The site on this carbonic anhydrase from Candidatus Falkowbacteria mixes charged and polar side chains with leucines and a tryptophan, spread over helix, strand and loop. A binder must cover the greasy parts while making up for the water it strips from the polar ones. Here the binder is a nanobody, and both chains are numbered sequentially. All structures and outcomes below are computed predictions, plausible but untested by experiment.

Target: MSHTCNSLLLTCIDFRFNEAIRDWAKEQGLIKDFDLVSLAGAQKNFLDEDTKSVALKQLEISSRLHGIKTVLLVAHQDCGAYGGSKAFASWDEEKAKYAEDLEKAESLIKERFSILAVRKLILTFDANMNVELKEILKP

Starting nanobody: QVQLVETGGGLVQPGGSLRLSCTASGFTVSGKIMTWYRQAPGKQRELVAVIGGKTGYTNYTDSVRGRFTISRDNTKNMVYLQMNSLKPEDTAVYYCNVLSHNSWGQGTQVTVSS

In silico complex, binder last:
Amino acid sequence: MSHTCNSLLLTCIDFRFNEAIRDWAKEQGLIKDFDLVSLAGAQKNFLDEDTKSVALKQLEISSRLHGIKTVLLVAHQDCGAYGGSKAFASWDEEKAKYAEDLEKAESLIKERFSILAVRKLILTFDANMNVELKEILKP
Amino acid sequence: QVQLVETGGGLVQPGGSLRLSCTASGFTVSGKIMTWYRQAPGKQRELVAVIGGKTGYTNYTDSVRGRFTISRDNTKNMVYLQMNSLKPEDTAVYYCNVLSHNSWGQGTQVTVSS
């Protein structure tokens, strides 16, 4: 029996977001239709020489074995791999850094895997500390 | 079976307005990330606008921000794109899409021409 899925979702190890990601995936209709990759710093793993080969290998495996068509790159607010929110002067500056790195990761992925679509998302806290996953678009 | 049908395109003069509709069947739009894409002749399909989540958050590419508005009607299972202040560079076939499904309808042609 063949087994395939449409997407690979790449996210950070940050435990605060596991339930939100699962609930979001269920809401989107992605349950049983995505591979999960959890690496500290998420998108940053494509930009760090120590981790790049591992991150790209996951995409190669999921593409070859499961036939994925889409990569969902999921950043999150207050990411420890970036020093947390305190490492930035503002959320706008922090968000801009995640967006910049998501764009760089997308470019690398498309250069190497030209047939894969890439969607870029950020997990954000609202004023009540609820979590939402929002897609960002190229500026 | 998931289906998305785009309507509302047409020929309009620069500065004009159009409202595109996307009728969804086989799934509910509520809570889903729904997008409008466009594809001009000879170009790759590009994301234009997104609406999603329980709150219905929206985001746009810079070229349409302030001119286009994405919205949804969960009771009718529809997504809309209100396009104001249309420019010749907005000429394209417009498609709607849902994140969980990777297939395309025929789209709706928007032509902005004097």
């Amino acid at each position: 029996m063949s087994h395939t899925c449409n997407s690979l979702l790449l996210t950070c190890i940050d435990f605060r977001f596991n339930e939100a990601i699962r609930d979001w995936a269920k809401e989107q209709g992605l349950i049983k239709d995505f591979d999960l990759v959890s690496l500290a710093g998420a998108q940053k793993n494509f930009l760090d020489e120590d981790t790049k080969s591992v991150a790209l290998k996951q995409l190669e495996i999921s593409s070859r074995l499961h036939g994925i068509k889409t990569v969902l790159l999921v950043a999150h607010q207050d990411c420890g791999a970036y020093g947390g929110s305190k490492a930035f002067a503002s959320w706008d500056e922090e968000k801009a850094k995640y967006a910049e790195d998501l764009e760089k990761a997308e470019s690398l992925i498309k250069e190497r895997f030209s047939i894969l679509a890439v969607r870029k998302l950020i997990l954000t806290f609202d004023a009540n500390m609820n979590v939402e996953l929002k897609e960002i678009l190229k500026p | 079976q998931v289906q998305l049908v785009e309507t509302g395109g047409g020929l309009v003069q620069p500065g004009g307005s159009l409202r595109l509709s996307c009728t969804a069947s086989g799934f509910t739009v509520s809570g889903k990330i729904m997008t409008w894409y466009r594809q001009a002749p000879g170009k790759q399909r590009e994301l234009v606008a997104v609406i999603g989540g329980k709150t219905g958050y929206t985001n746009y590419t810079d070229s349409v921000r302030g001119r286009f508005t994405i919205s949804r009607d969960n009771t009718k299972n529809m997504v809309y794109l209100q396009m104001n202040s249309l420019k010749p560079e907005d000429t394209a076939v417009y498609y709607c899409n849902v994140l969980s499904h990777n297939s395309w309808g025929q789209g709706t042609q928007v032509t902005v021409s004097s």

Each mutant is made from, and compared with, the baseline, meaning the best design so far. Replacements are always in the nanobody.

## Mutant 1

K32 touches target E27 and Q28, Y57 lies against target K134 and hydrogen-bonds to the E135 backbone, and N102 grazes the target. What does K32R+Y57T+N102V do?

Result: It is predicted to bind far worse, with no reliable placement. Losing the tyrosine's reach may be responsible, but no replacement is isolated.

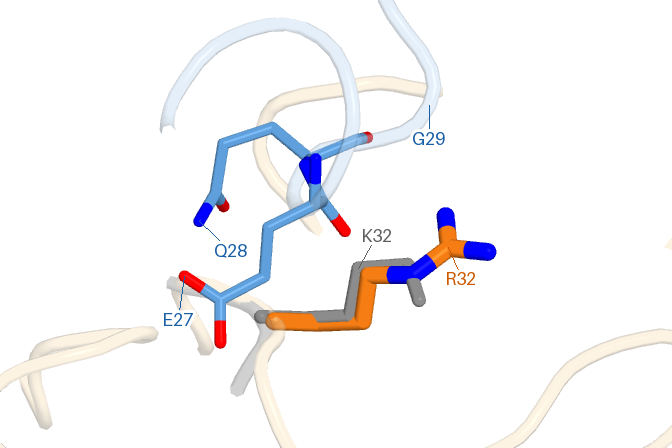
K32R overlaid on the earlier pose, old side chain gray and new orange, with target E27, Q28 and G29 in blue. The close-ups each come from a single predicted structure, whose polar contacts are dashed; the text follows the consensus of the predictions, so the two can differ.

## Mutant 2

What happens with Y57T+N102P, which alters the same tyrosine and the asparagine that brushes target N6 and K69?

Result: The calculation strongly disfavors it and finds no convincing complex. Suspicion falls on the shared Y57T, though proline could also distort CDR3.

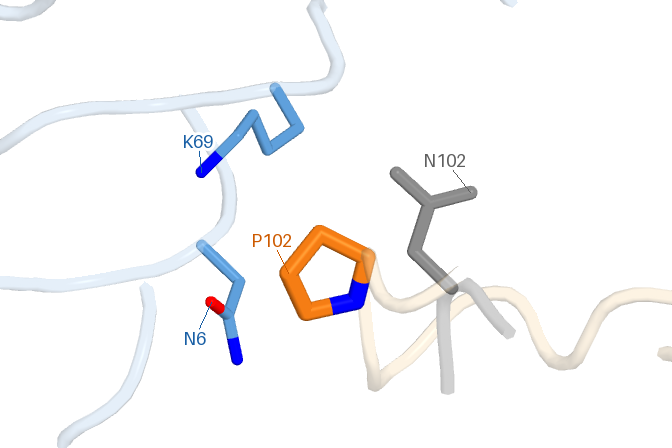
N102P beside target N6 and K69.

## Mutant 3

The G31 backbone hydrogen-bonds to target Q28, and G52 skims target E132. How does G31N+G52K fare?

Result: Predicted binding is much worse, and the orientation is uncertain. Either glycine may sit where these larger side chains do not fit.

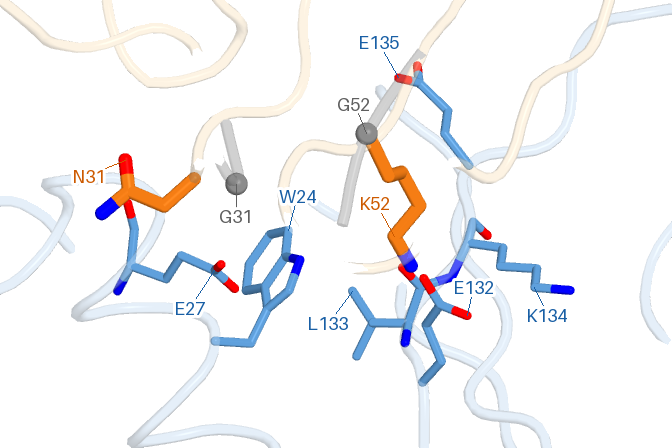
G31N+G52K overlaid on the earlier pose, near target W24, E27 and E132.

## Mutant 4

K54, in CDR2, only just reaches target E27 and E132. What follows from K54R?

Result: The replacement is predicted to be neutral and is not kept. Arginine forms a salt bridge with target E27, perhaps gaining no more than it costs to shed water from both charges.

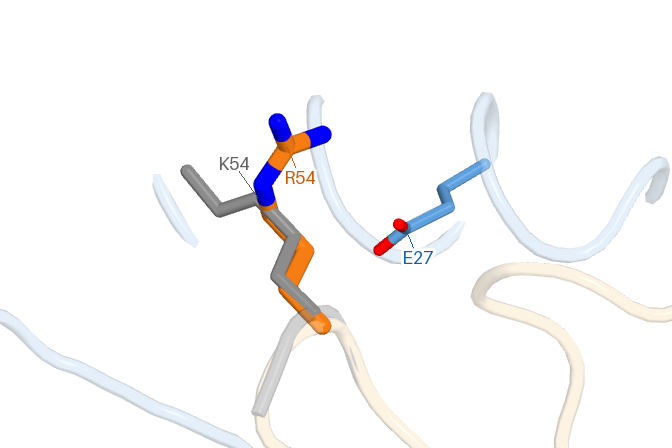
K54R with target E27.

## Mutant 5

I33 and L99 both meet target W24 and Q28, L99 also meets target R119, and V50 rests on target L137. What comes of I33L+V50F+L99V?

Result: The combination is predicted to be highly deleterious, leaving no trustworthy pose. All three stay hydrophobic, which suggests that shape matters as well as greasiness.

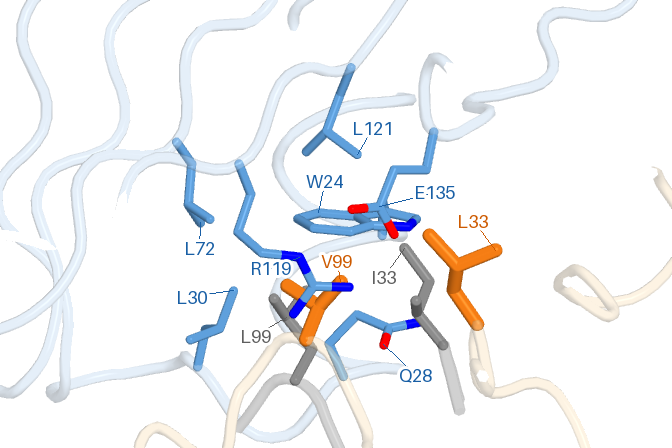
I33L and L99V near target W24, Q28 and R119.

## Mutant 6

G31 hydrogen-bonds to target Q28, K32 to the target's E27 backbone, and T55 to target E132. What is the effect of G31A+K32R+T55S?

Result: This mutant is predicted to bind better and becomes the baseline. A31 keeps its bond and adds packing against target E27, R32 bonds to the target's Q28 backbone instead, and S55 still holds target E132. Nanobody L47 and N102 gain contact with target R119 and K69, respectively. A snugger fit of CDR1 on the helix is plausible, but the credit cannot be divided.

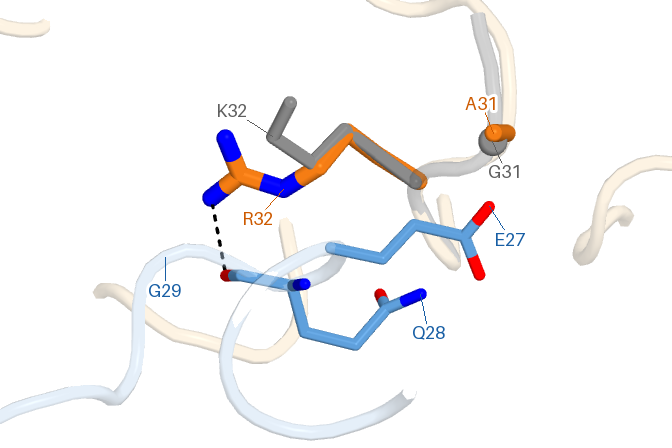
G31A and K32R against target E27, Q28 and G29.

## Mutant 7

L99, in CDR3, nestles against target W24, Q28 and R119. How does L99S compare?

Result: It is strongly disfavored by the calculation, with no dependable binding mode. Small, polar serine probably cannot cover the tryptophan ring as leucine does.

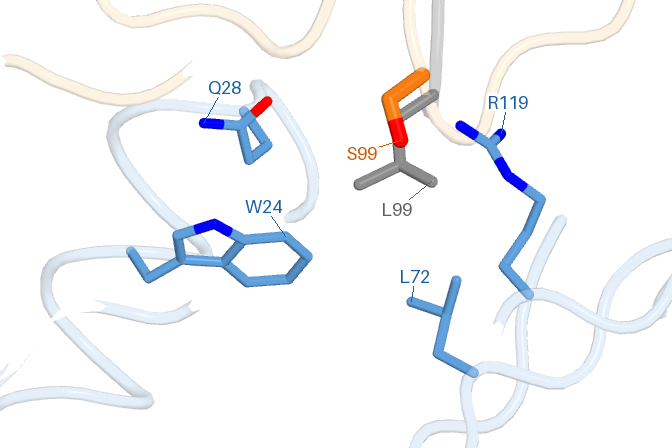
L99S among target W24, Q28, L72 and R119.

## Mutant 8

G53 grazes target E132, Y57 lies along target K134 and E135, and L99 sits on the target's W24 patch. What does G53L+Y57F+L99F do?

Result: It is predicted to bind much worse and cannot be placed reliably. F57 lacks a hydroxyl for hydrogen bonding, and L53 or F99 might crowd the interface.

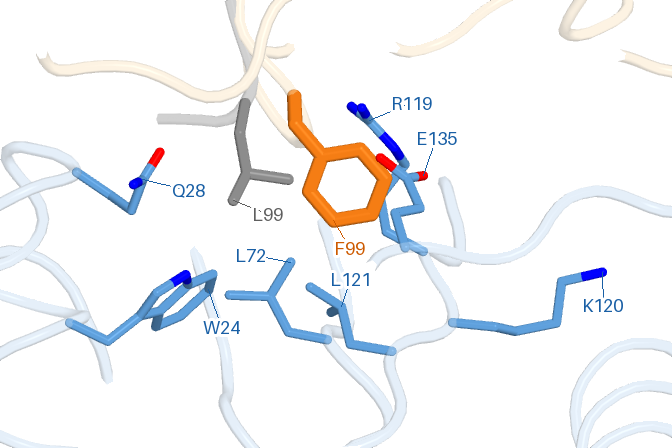
L99F overlaid on the earlier pose, near target W24, Q28 and R119.

## Mutant 9

A31 contacts target E27 and Q28, while T35 lightly brushes target R119 and E135. What about A31H+T35W?

Result: The pair is predicted to be strongly deleterious. H31 retains alanine's contacts and W35 leans on target R119, but nanobody L47 loses that arginine and N59 loses its bond to target E135. The bulky tryptophan may wedge the surfaces apart.

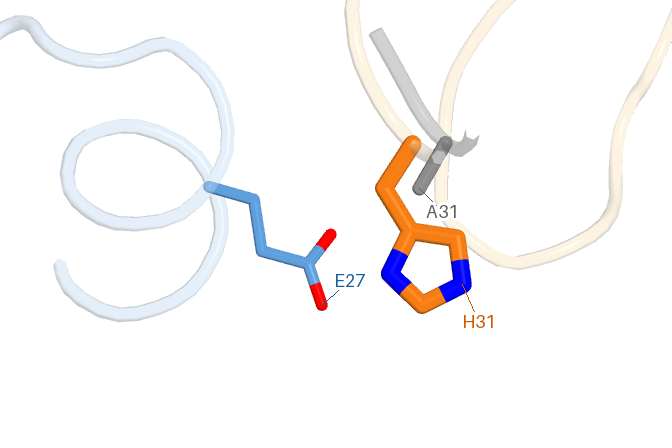
A31H beside target E27.

## Mutant 10

V29 has no lasting target contact, and R32 engages target Q28. How does V29I+R32K fare?

Result: Predicted binding is essentially unchanged, so the baseline stays. K32 bonds to the target's E27 backbone and still touches Q28, nanobody S100 gains target G29, and I29 stays uninvolved. Either basic residue seems to serve at position 32.

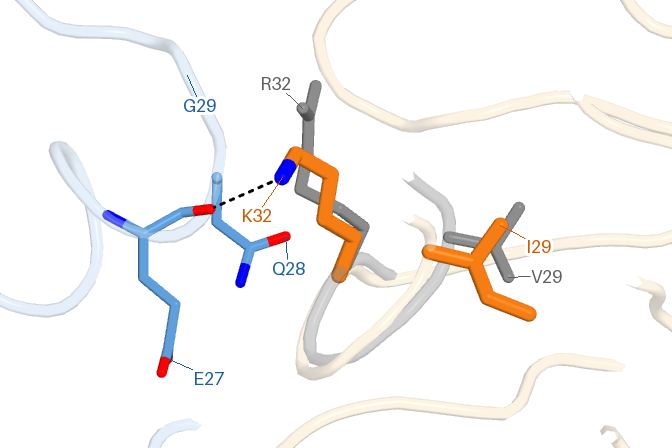
V29I+R32K with target E27, Q28 and G29.

## Mutant 11

A31 touches target E27 and Q28, Y57 target K134 and E135, and S100 target N6, Q28 and L30. What follows from A31S+Y57V+S100N?

Result: The calculation heavily disfavors it, giving no clear pose. Valine cannot reproduce tyrosine's side-chain interactions, though the other replacements may contribute.

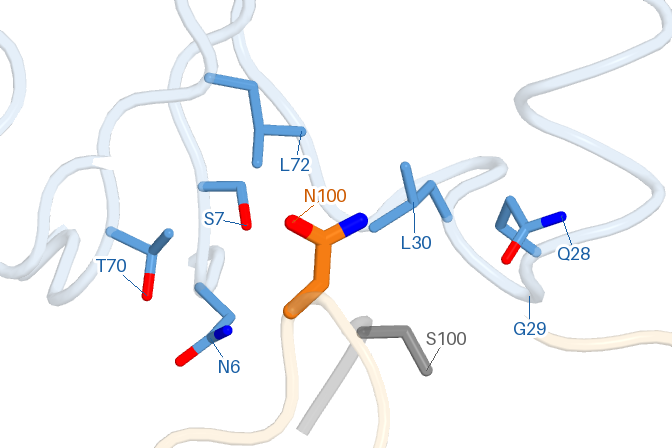
S100N overlaid on the earlier pose, near target N6, Q28 and L30.

## Mutant 12

S55 hydrogen-bonds to target E132, and Y57 to the target's E135 backbone. What happens with S55P+Y57I?

Result: Far worse binding is predicted, and the docking is unresolved. Both hydroxyls disappear, probably loosening CDR2 from the target strand.

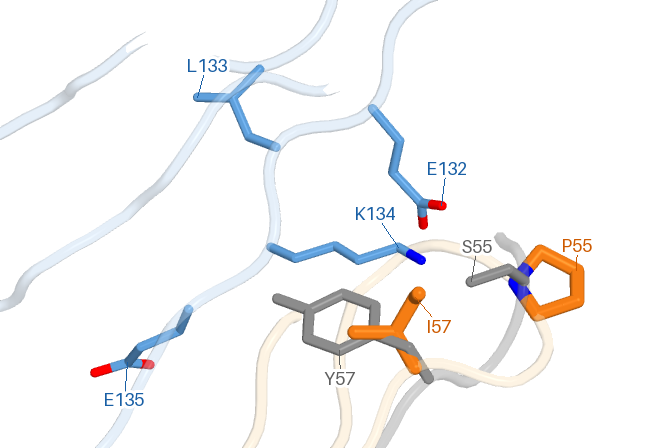
S55P+Y57I overlaid on the earlier pose, along target E132 to E135.

## Mutant 13

T35 skims target R119 and E135, K54 rests on target E27, and N102 on target K69. How does T35R+K54L+N102F compare?

Result: It is predicted to be severely deleterious, with no credible complex to inspect. R35 might repel target R119, and L54 gives up a positive charge beside a glutamate.

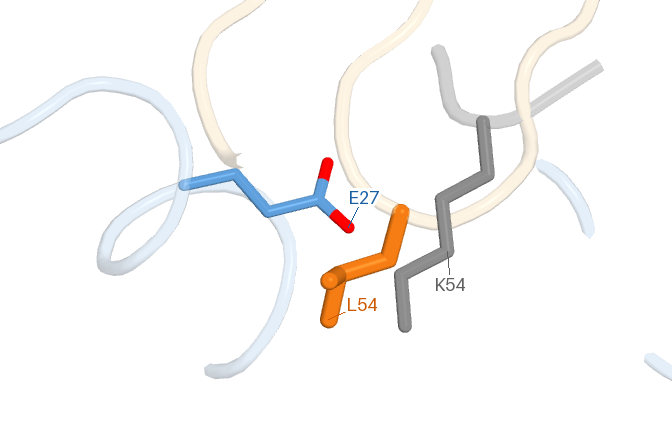
K54L next to target E27.

## Mutant 14

N59, in CDR2, hydrogen-bonds to the target's E135 backbone. What does N59D do?

Result: The calculation favors it, and it joins the baseline. D59 trades that bond for packing against target L137, while target R119 gains a hydrogen bond with nanobody N97 and loses contact with L47. Aspartate has nearly asparagine's shape but no side-chain hydrogen to donate, so it may settle differently along the target backbone.

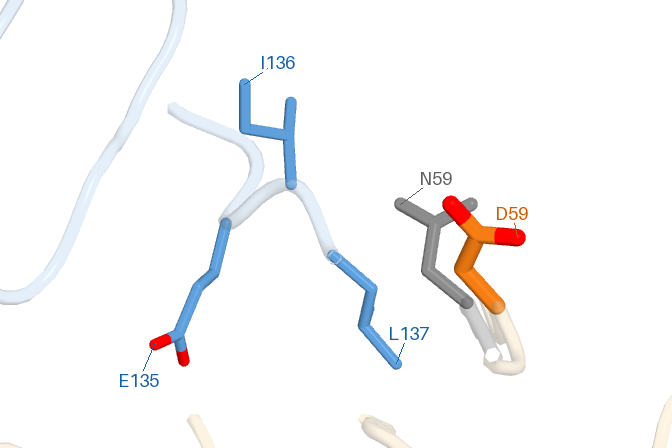
N59D beside target E135, I136 and L137.

## Mutant 15

I33 contacts target W24 and Q28, G52 grazes target E132, and D59 touches target L137. What comes of I33V+G52F+D59N?

Result: This mutant is predicted to bind far worse and has no settled orientation. It undoes N59D, but earlier designs dock with asparagine, so the shorter V33 or bulky F52 probably adds to the damage.

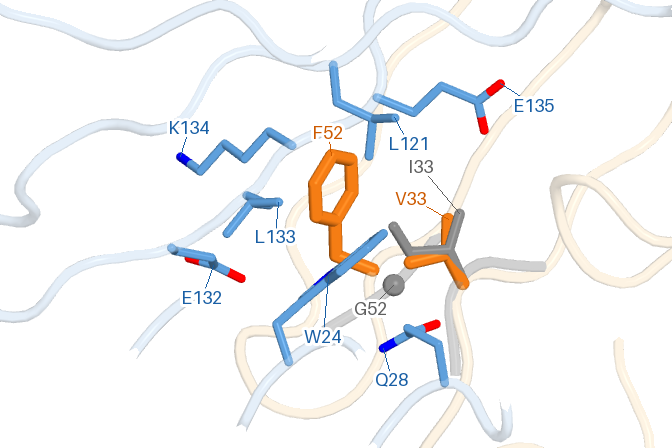
I33V and G52F overlaid on the earlier pose, near target W24, Q28 and E132.

## Mutant 16

The A31 backbone bonds to target Q28, and D59 lies against target L137. What is the effect of A31D+D59L?

Result: The pair is sharply disfavored by the calculation, and its placement is doubtful. D31 may be repelled by target E27, while L59 removes a carboxylate that appears useful.

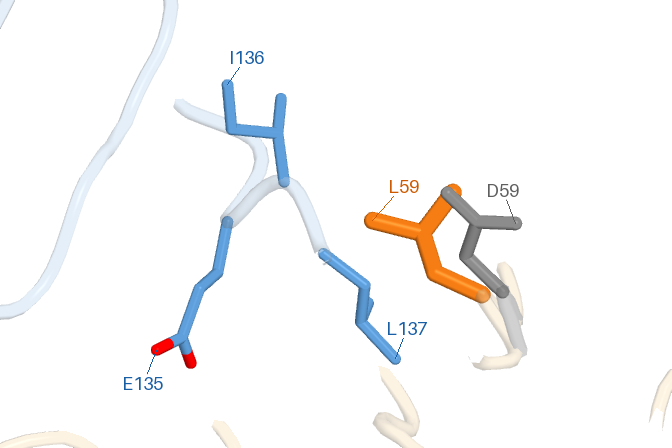
D59L overlaid on the earlier pose, by target E135, I136 and L137.

## Mutant 17

L99 now contacts target W24, Q28, L72 and R119, and N102 touches target K69. How does L99M+N102H fare?

Result: The pair is predicted to be beneficial and is kept. M99 retains target W24, Q28 and R119, and H102 rests on target N6. Nanobody I33 gains packing on target Q28, as do V50 and Y57 on target E135, although N97 loses its bond. Flexible methionine may let the loops settle closer, but its share cannot be separated from histidine's.

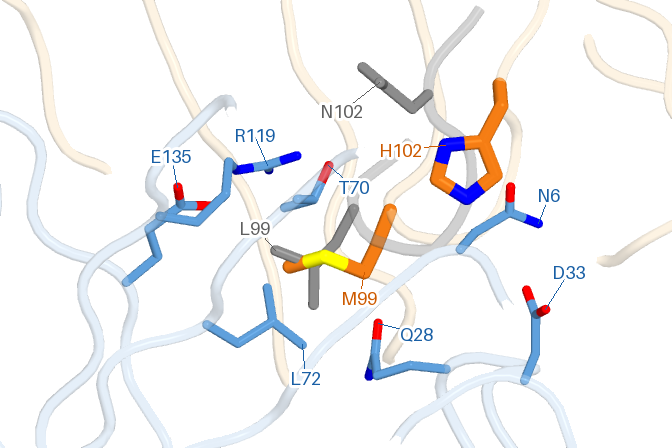
L99M+N102H among target N6, Q28, L72 and R119.

## What the target wants

The best design overall carries G31A+K32R+T55S+N59D+L99M+N102H. It is predicted to bind far better than the start, with a confidently modelled interface.

Final nanobody: QVQLVETGGGLVQPGGSLRLSCTASGFTVSARIMTWYRQAPGKQRELVAVIGGKSGYTDYTDSVRGRFTISRDNTKNMVYLQMNSLKPEDTAVYYCNVMSHHSWGQGTQVTVSS

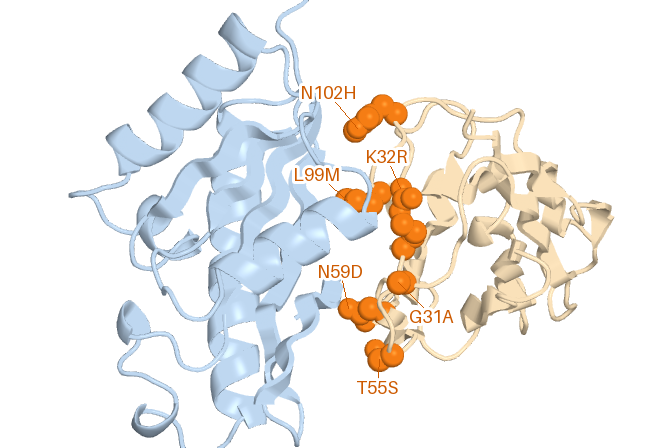
The final complex, target pale blue and nanobody pale orange, with side chains that differ from the start as orange spheres.

At the target's helix, the predictions favor aliphatic cover for W24 and Q28, supplied by nanobody I33 and by methionine or leucine at 99. Around these, a small A31, arginine or lysine at 32, and S100 hydrogen-bond to target E27 or Q28.

Along the target's E132 to L137 stretch, they favor a small hydroxyl side chain at nanobody position 55, tyrosine at 57 and aspartate at 59, which in the final model bonds to the target's L137 backbone. Nanobody L47, V50 and T61 pack around that same leucine.

The clearest thing to avoid is serine at 99. The predictions also disfavor every mutant that replaces Y57 or puts a large residue at 35, 52 or 53, although those replacements always come with others.